# Designing a Minibinder for a STAS/SEC14 Domain Protein from Zhouia

The target is a STAS/SEC14 domain-containing protein from the bacterium Zhouia; the sequence shown may be only one domain of it.

Target sequence: MNEKYKYYYDPNTRILYRAHYGNISIEDIFESWNLAIKNNLIPKDVNGFILDYRDANLNVNLADHKKIIAYFDTREDQFGGKKFAVLVDTPKNTVVPFVIEHTPKHYILKTFTTEEAAIDWMLNNEYP

The site combines a loop, Leu58 to Asn61, with helical residues that follow it, including Leu62, Ala63 and His65. Beside them runs a helix carrying Pro91, Lys92, Thr94, Val95, Phe98, Val99 and His102. Much of this surface is nonpolar, with exposed backbone near Val60 to Ala63 offering hydrogen-bonding positions.

Nothing described here was made or tested in a laboratory: structures and binding effects alike are computed predictions.

The binder is a 63-residue minibinder.

Starting design: NKLRRYNEYVQAFLEKAAELEPDFKGKAKLKDGKVKVKIKVKDPFILKIVKLHIREQYKKFMQ

In its modelled pose, helix 1 set Tyr9, Ala12 and Phe13 against the target's Pro91, with Phe13 also reaching Thr94 and Val95, and Lys16 lying on Lys92 and Val95. In the loop after it, Leu20 and Glu21 met Leu62. Helix 2 placed Ile49, Leu52, His53 and Glu56 around Phe98, while Phe45 and Ile46 contacted Thr103 and Leu62/Val99 respectively. This was the first running best.

## Round 1: Leu20Trp + Leu52Ile

This round joined a loop substitution, Leu20Trp, to one in helix 2, Leu52Ile. Together they were predicted to impair binding severely, and the running best stayed as it was. Leu20 had packed on the target's Asn61, Leu62 and Val95, and its backbone had hydrogen-bonded with that of Leu62. Leu52 had covered Phe98 and His102. The variant's placement was too uncertain to read new contacts. Tryptophan's bulk may have been hard to fit, but the pair cannot be separated here.

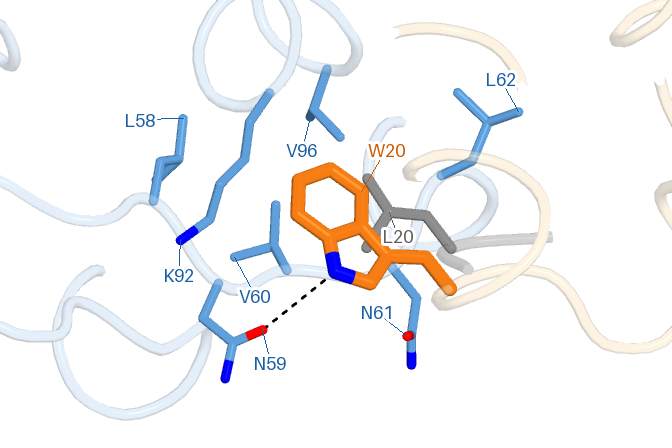
Close-up of Leu20Trp, with the old side chain gray, the new one orange and target residues, including Asn61, Leu62 and Lys92, blue. Here and below, any dashes link polar atoms that lie close in one sampled model; a bond that most other predictions lack is treated as absent in the text.

## Round 2: Ala12Leu

Ala12Leu enlarged a small side chain in helix 1. Predicted binding was reduced, so Ala12 was kept. Both the old alanine and the new leucine packed on the target's Pro91, so the contact itself survived. A plausible inference is that the larger leucine crowded a place that suited a small residue.

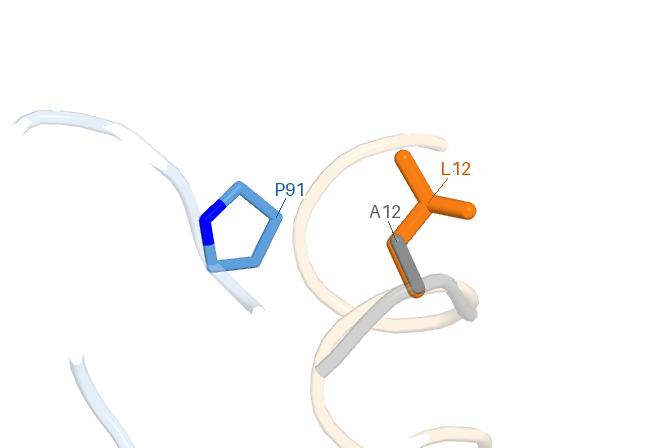
Close-up of Ala12Leu beside the target's Pro91.

## Round 3: Leu20Lys

Leu20Lys put a positive charge at the loop position facing Asn61, Leu62 and Val95. It was expected to hurt binding badly, and it was not carried forward. The leucine's packing and its backbone hydrogen bond with Leu62 could not be traced in the variant, which had no dependable pose. Lysine's charge probably sits poorly beside nonpolar Leu62 and Val95.

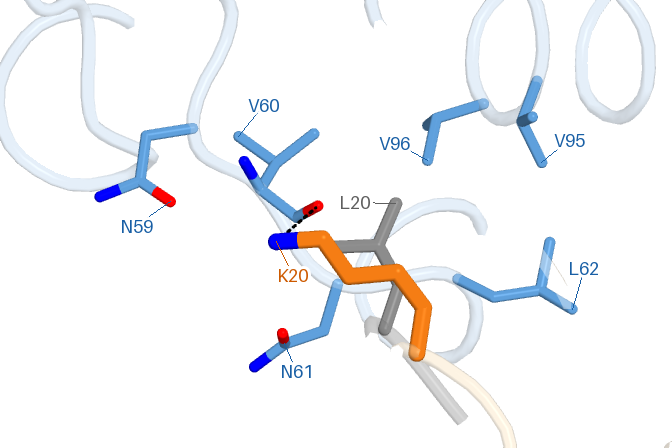
Close-up of Leu20Lys near the target's Asn61, Leu62 and Val95.

## Round 4: Ala17Glu + Phe45Tyr

Here Ala17Glu in helix 1 was combined with Phe45Tyr at the start of helix 2. Predicted binding was greatly reduced, and neither substitution was kept. Ala17 had only grazed the target's Val95, whereas Phe45 had packed on Thr103. No reliable arrangement emerged for the double variant. Glutamate would bring charge towards a nonpolar valine, which may have contributed, but the effects of the two substitutions remain entangled.

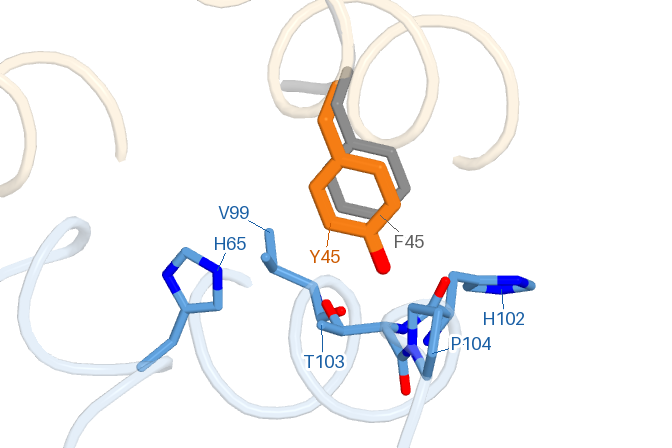
Close-up of Phe45Tyr, laid onto the earlier design's pose, near the target's His102 and Thr103.

## Round 5: Leu20Val

Leu20Val was a conservative substitution, trading one nonpolar side chain for a slightly smaller one. It was nonetheless predicted to impair binding, and Leu20 remained. The original residue packed on the target's Asn61, Leu62 and Val95 and shared a backbone hydrogen bond with Leu62. With valine, the model gave no pose firm enough to show which of these persisted, so the contacts do not explain the loss.

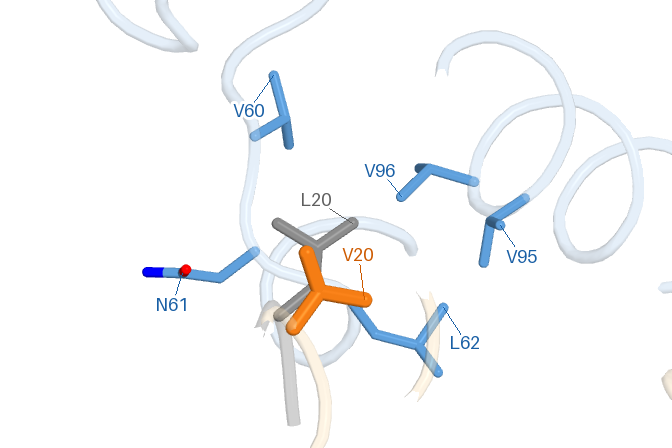
Close-up of Leu20Val near the target's Asn61, Leu62 and Val95.

## Round 6: Lys16Thr

Lys16Thr replaced a long, charged side chain in helix 1 with a short, uncharged one. Predicted binding was reduced, and the running best did not change. Lys16 had lain along the target's Lys92 and Val95; the threonine variant could not be placed with confidence. Threonine may simply be too short to cover the same surface.

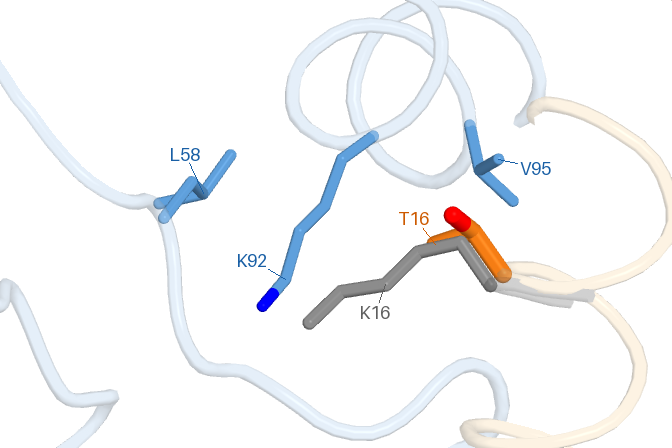
Close-up of Lys16Thr near the target's Leu58, Lys92 and Val95.

## Round 7: Phe13His + Glu21Tyr

Two substitutions were tested together: Phe13His in helix 1 and Glu21Tyr in the loop. The pair was expected to hurt binding, and both original residues stayed. Phe13 had filled the space by Pro91, Thr94 and Val95, while Glu21 had packed on Leu62. The new contacts could not be read reliably. Histidine is more polar than phenylalanine and may suit that nonpolar patch less well, though the change at Glu21 could equally be responsible.

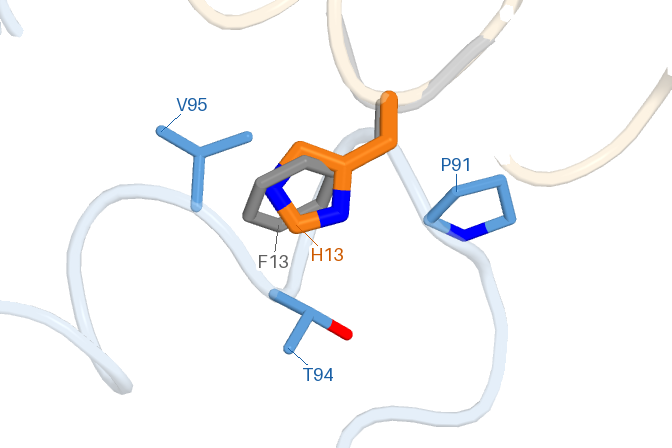
Close-up of Phe13His, laid onto the earlier design's pose, near the target's Pro91, Thr94 and Val95.

## Round 8: Ile49Met

Ile49Met exchanged one nonpolar side chain for another, longer and more flexible, in helix 2. A large drop in binding was predicted, and Ile49 was retained. The isoleucine had packed on the target's Phe98, Val99 and His102, but the methionine variant had no trustworthy pose for comparison. Since both residues are nonpolar, shape may matter here; the contacts cannot confirm it.

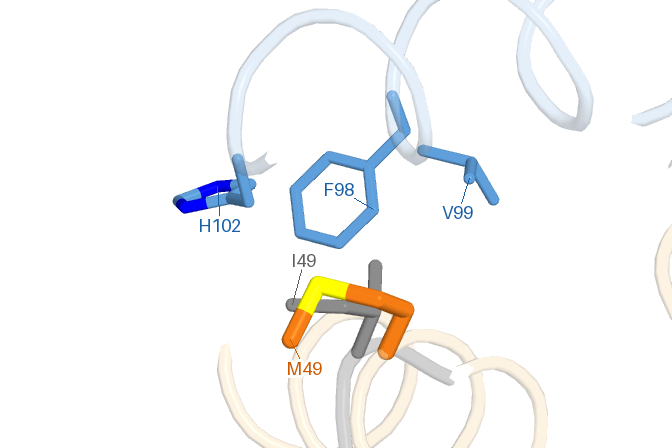
Close-up of Ile49Met near the target's Phe98, Val99 and His102.

## Round 9: His53Phe

His53Phe swapped one aromatic residue for another in helix 2. Predicted binding was improved, and Phe53 was carried forward into a new running best. Residue 53 packed on the target's Phe98 both before and after. Elsewhere, Leu20 lost its packing on Asn61 while keeping its other contacts. The contact changes therefore do not account for the gain.

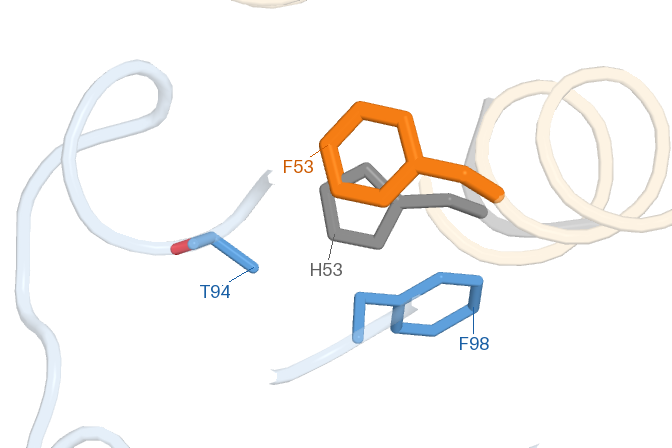
Close-up of His53Phe near the target's Thr94 and Phe98.

## Round 10: Leu20Gly

With Phe53 in place, Leu20Gly stripped the side chain from the loop position. This substitution was predicted to improve binding by a wide margin, so Gly20 joined Phe53 in the running best. The cost was clear: Leu20's packing on Val95 and backbone hydrogen bond with Leu62 disappeared, as did Ile46's packing on Leu62. Glycine itself only brushed Asn61. In exchange, the side chain of Lys16 gained a hydrogen bond to the backbone of Val60, and that of Glu21 gained hydrogen bonds to the backbone of Leu62 and Ala63. Removing the leucine's bulk may have let these neighbours approach.

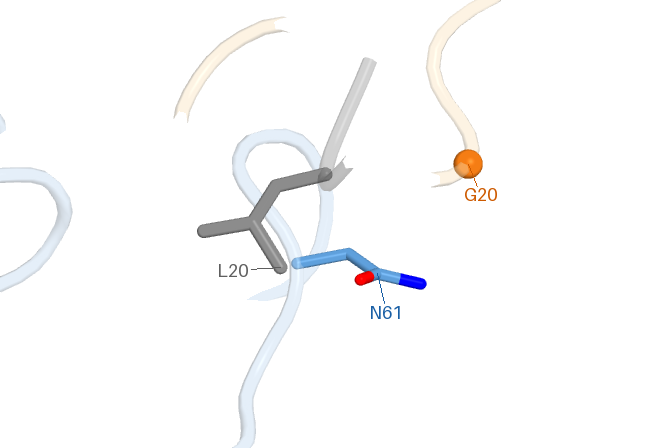
Close-up of Leu20Gly near the target's Asn61, with the old binder laid onto the new pose.

## Round 11: Val50Ile

Val50Ile lengthened a nonpolar side chain in helix 2 by one carbon. Predicted binding was essentially unchanged, and Val50 stayed in the running best. Neither residue held a lasting contact with the target. A small change away from the interface would reasonably have little effect.

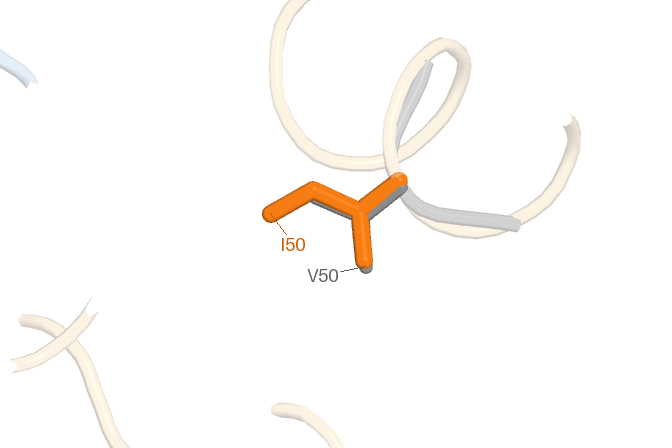
Close-up of Val50Ile, with no target residue close enough to be drawn.

## Round 12: Phe53Ser

Phe53Ser replaced the aromatic ring carried by the running best with a small polar side chain. It was predicted to impair binding, and Phe53 was kept. The phenylalanine had packed on both Thr94 and Phe98 of the target; serine retained only the contact with Phe98. The likely reason is the loss of the ring, which offered more nonpolar surface to Phe98.

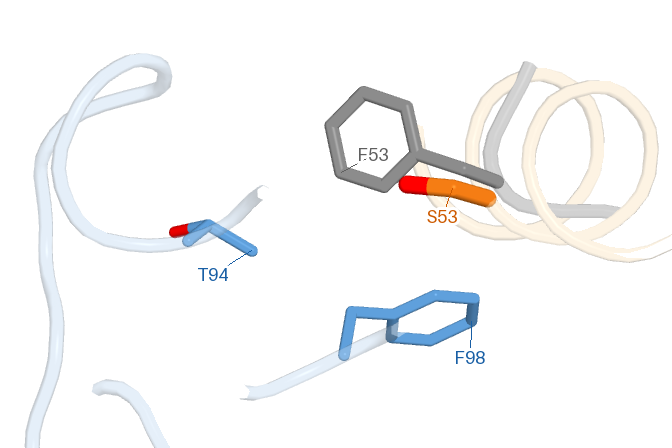
Close-up of Phe53Ser near the target's Thr94 and Phe98.

## Round 13: Ala17Phe

Ala17Phe put a large aromatic ring where helix 1 had a small alanine. Predicted binding fell sharply, and the substitution was dropped. Alanine had merely skimmed Leu62 and Val95, whereas phenylalanine packed on Leu62 and Val99, and Tyr9 gained packing on Thr90. Meanwhile, Glu21 lost its hydrogen bonds to the backbone of Leu62 and Ala63, along with its packing on Ala63. The added bulk may have disturbed the neighbouring fit, so new contacts did not translate into better predicted binding.

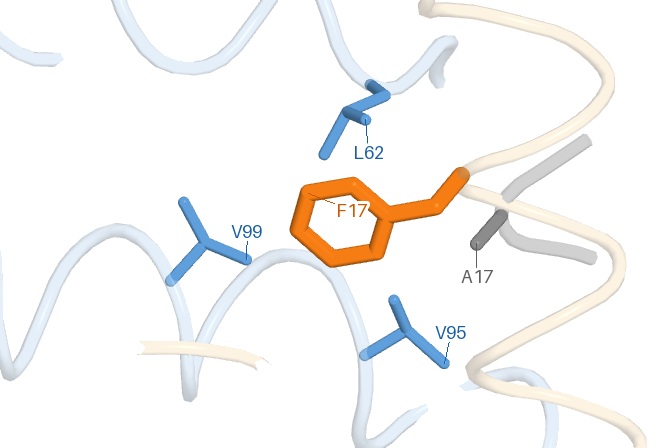
Close-up of Ala17Phe near the target's Leu62, Val95 and Val99.

## Round 14: Glu21Ser

Glu21Ser shortened the loop side chain and removed its negative charge. Little difference in binding was predicted, so Glu21 remained. Glutamate had hydrogen-bonded to the backbone of Leu62 and Ala63 and packed on both residues; serine kept only the hydrogen bond to Ala63's backbone. That remaining bond may have been enough to preserve much of this position's contribution.

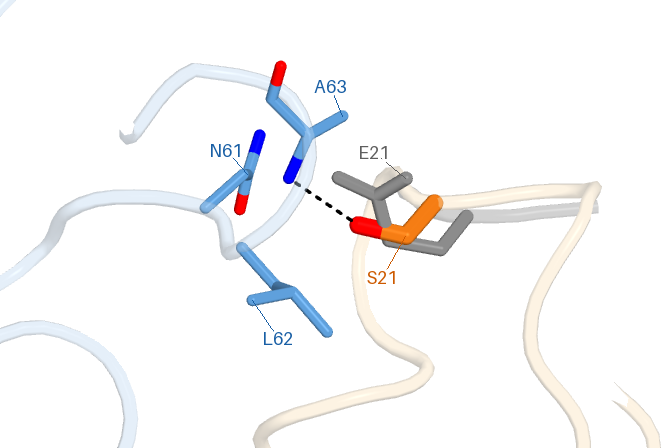
Close-up of Glu21Ser near the target's Asn61, Leu62 and Ala63.

## Round 15: Ile49Trp

Ile49Trp introduced a much larger side chain at the centre of helix 2's contact surface. It was expected to hurt binding severely, and Ile49 stayed. Isoleucine had packed on Phe98, Val99 and His102; tryptophan kept only His102. Ile46 regained packing on Leu62, but Leu52 lost Phe98 and His102, and Glu56 lost Phe98. Tryptophan's size probably displaced the surrounding contacts.

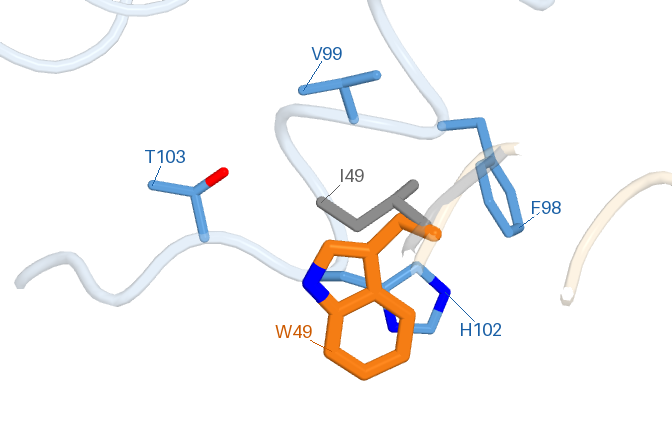
Close-up of Ile49Trp near the target's Phe98, Val99 and His102.

## Round 16: Val50Ile + Phe53His

This round paired Val50Ile with Phe53His, which restored the starting residue at position 53. Predicted binding was improved, and the running best now carried Gly20, Ile50 and His53. Ile50 came just within reach of the target's Val99. His53 kept its packing on Phe98 but gave up Thr94. Val50Ile alone had made no appreciable difference beside Phe53, so the gain may come from histidine or from the combination. Phe53His was not tried alone in this background, and the contacts do not settle the question.

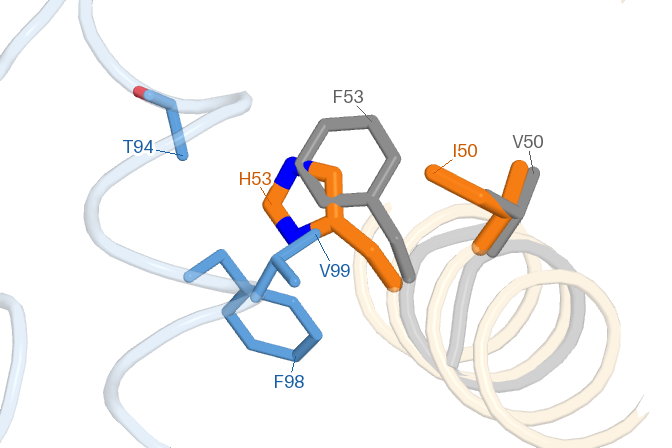
Close-up of Val50Ile and Phe53His near the target's Thr94, Phe98 and Val99.

## Round 17: Tyr9Met + Lys16Trp

Tyr9Met and Lys16Trp were introduced together in helix 1. Predicted binding was greatly reduced, leaving the running best intact. Tyr9 had packed on Pro91, while Lys16 had packed on Lys92 and Val95 and hydrogen-bonded through its side chain to the backbone of Val60. No clear pose replaced these contacts. Losing lysine's flexible, charged chain may have mattered, but so may losing tyrosine's ring.

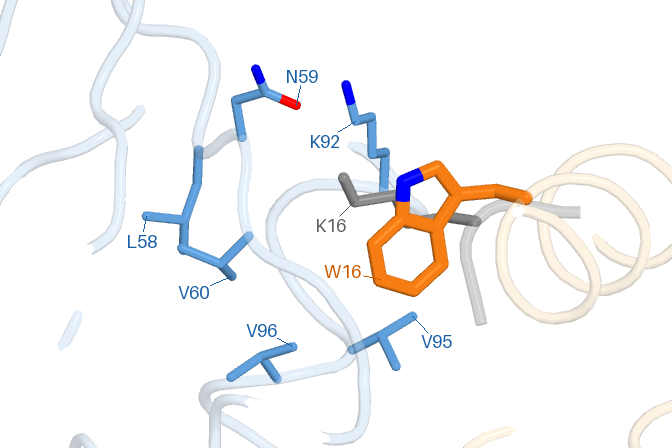
Close-up of Lys16Trp near the target's Val60, Lys92 and Val95.

## Round 18: Leu52Ile

Leu52Ile, now tested alone, reshaped a nonpolar side chain in helix 2 without changing its overall size. Predicted binding stayed about the same, and Leu52 was retained. Leucine had packed on Phe98 and His102; isoleucine held on to Phe98 only. Preserving a nonpolar surface against Phe98 may explain the tolerance.

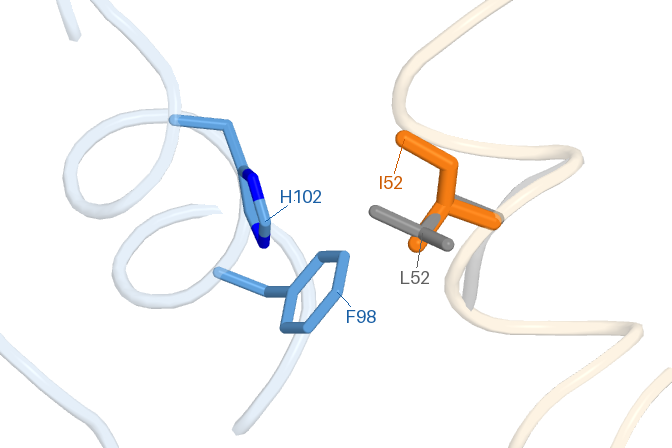
Close-up of Leu52Ile near the target's Phe98 and His102.

## Round 19: Tyr9Leu

Tyr9Leu replaced an aromatic residue in helix 1 with a nonpolar, ring-free one. It was predicted to impair binding, and Tyr9 was kept. Both side chains packed on Pro91, so the contact was not lost outright. Aromatic rings often pack well against proline, which may be why leucine was a weaker substitute.

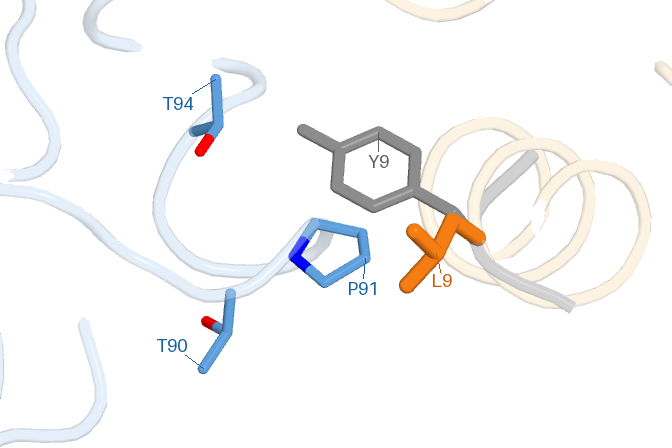
Close-up of Tyr9Leu near the target's Thr90, Pro91 and Thr94.

## The Final Design

The overall best was the design from round 16. It differs from the start by Leu20Gly and Val50Ile, since position 53 returned to histidine. Its predicted binding is far better than the starting design's, and its modelled interface is confident.

Final design: NKLRRYNEYVQAFLEKAAEGEPDFKGKAKLKDGKVKVKIKVKDPFILKIIKLHIREQYKKFMQ

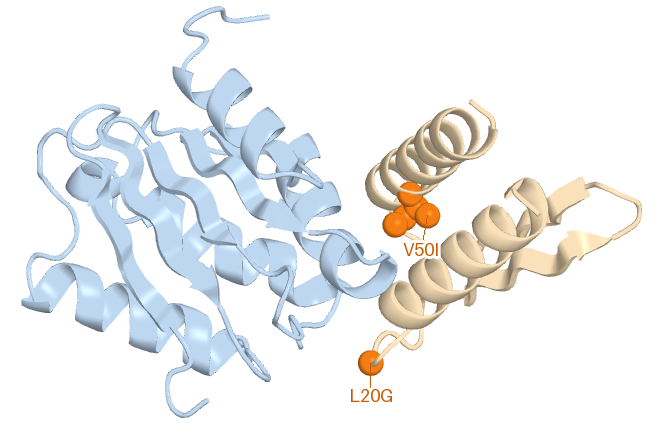
The whole final complex, with the target pale blue, the binder pale orange and the side chains that differ from the start as orange spheres.

## What This Target Wants from a Binder

The predictions favor a nonpolar helix 1 face against Pro91, Thr94 and Val95. Tyr9 is best left aromatic, and Ala12 and Ala17 small. Phe13 fills the centre of this patch, though its only replacement was tested alongside another substitution. Lys16 should stay long and charged: it covers Lys92 and Val95 and reaches the backbone of Val60. Threonine there was predicted to be worse, while the evidence against tryptophan is shared with Tyr9Met.

In the loop, glycine at position 20 is strongly favored over leucine, even though it makes less contact itself. Valine and lysine each fared worse than leucine, as did tryptophan in a joint test. A side chain at position 21 that can hydrogen-bond to the backbone near Leu62 and Ala63 appears useful; glutamate and serine were about equal.

Helix 2 needs a compact nonpolar residue at 49, where both methionine and tryptophan were strongly disfavored. Position 52 accepts leucine or isoleucine against Phe98. Position 53 favors an aromatic ring, but whether phenylalanine or histidine is preferred seems to depend on the rest of the design. Isoleucine at 50 is acceptable, with its benefit unproven on its own.

The broader lesson is to avoid bulk where the fit is tight and charge against the nonpolar patches, and not to equate more contacts with better predicted binding. Removing one side chain brought the largest gain here, possibly by letting its neighbours reach the target's backbone.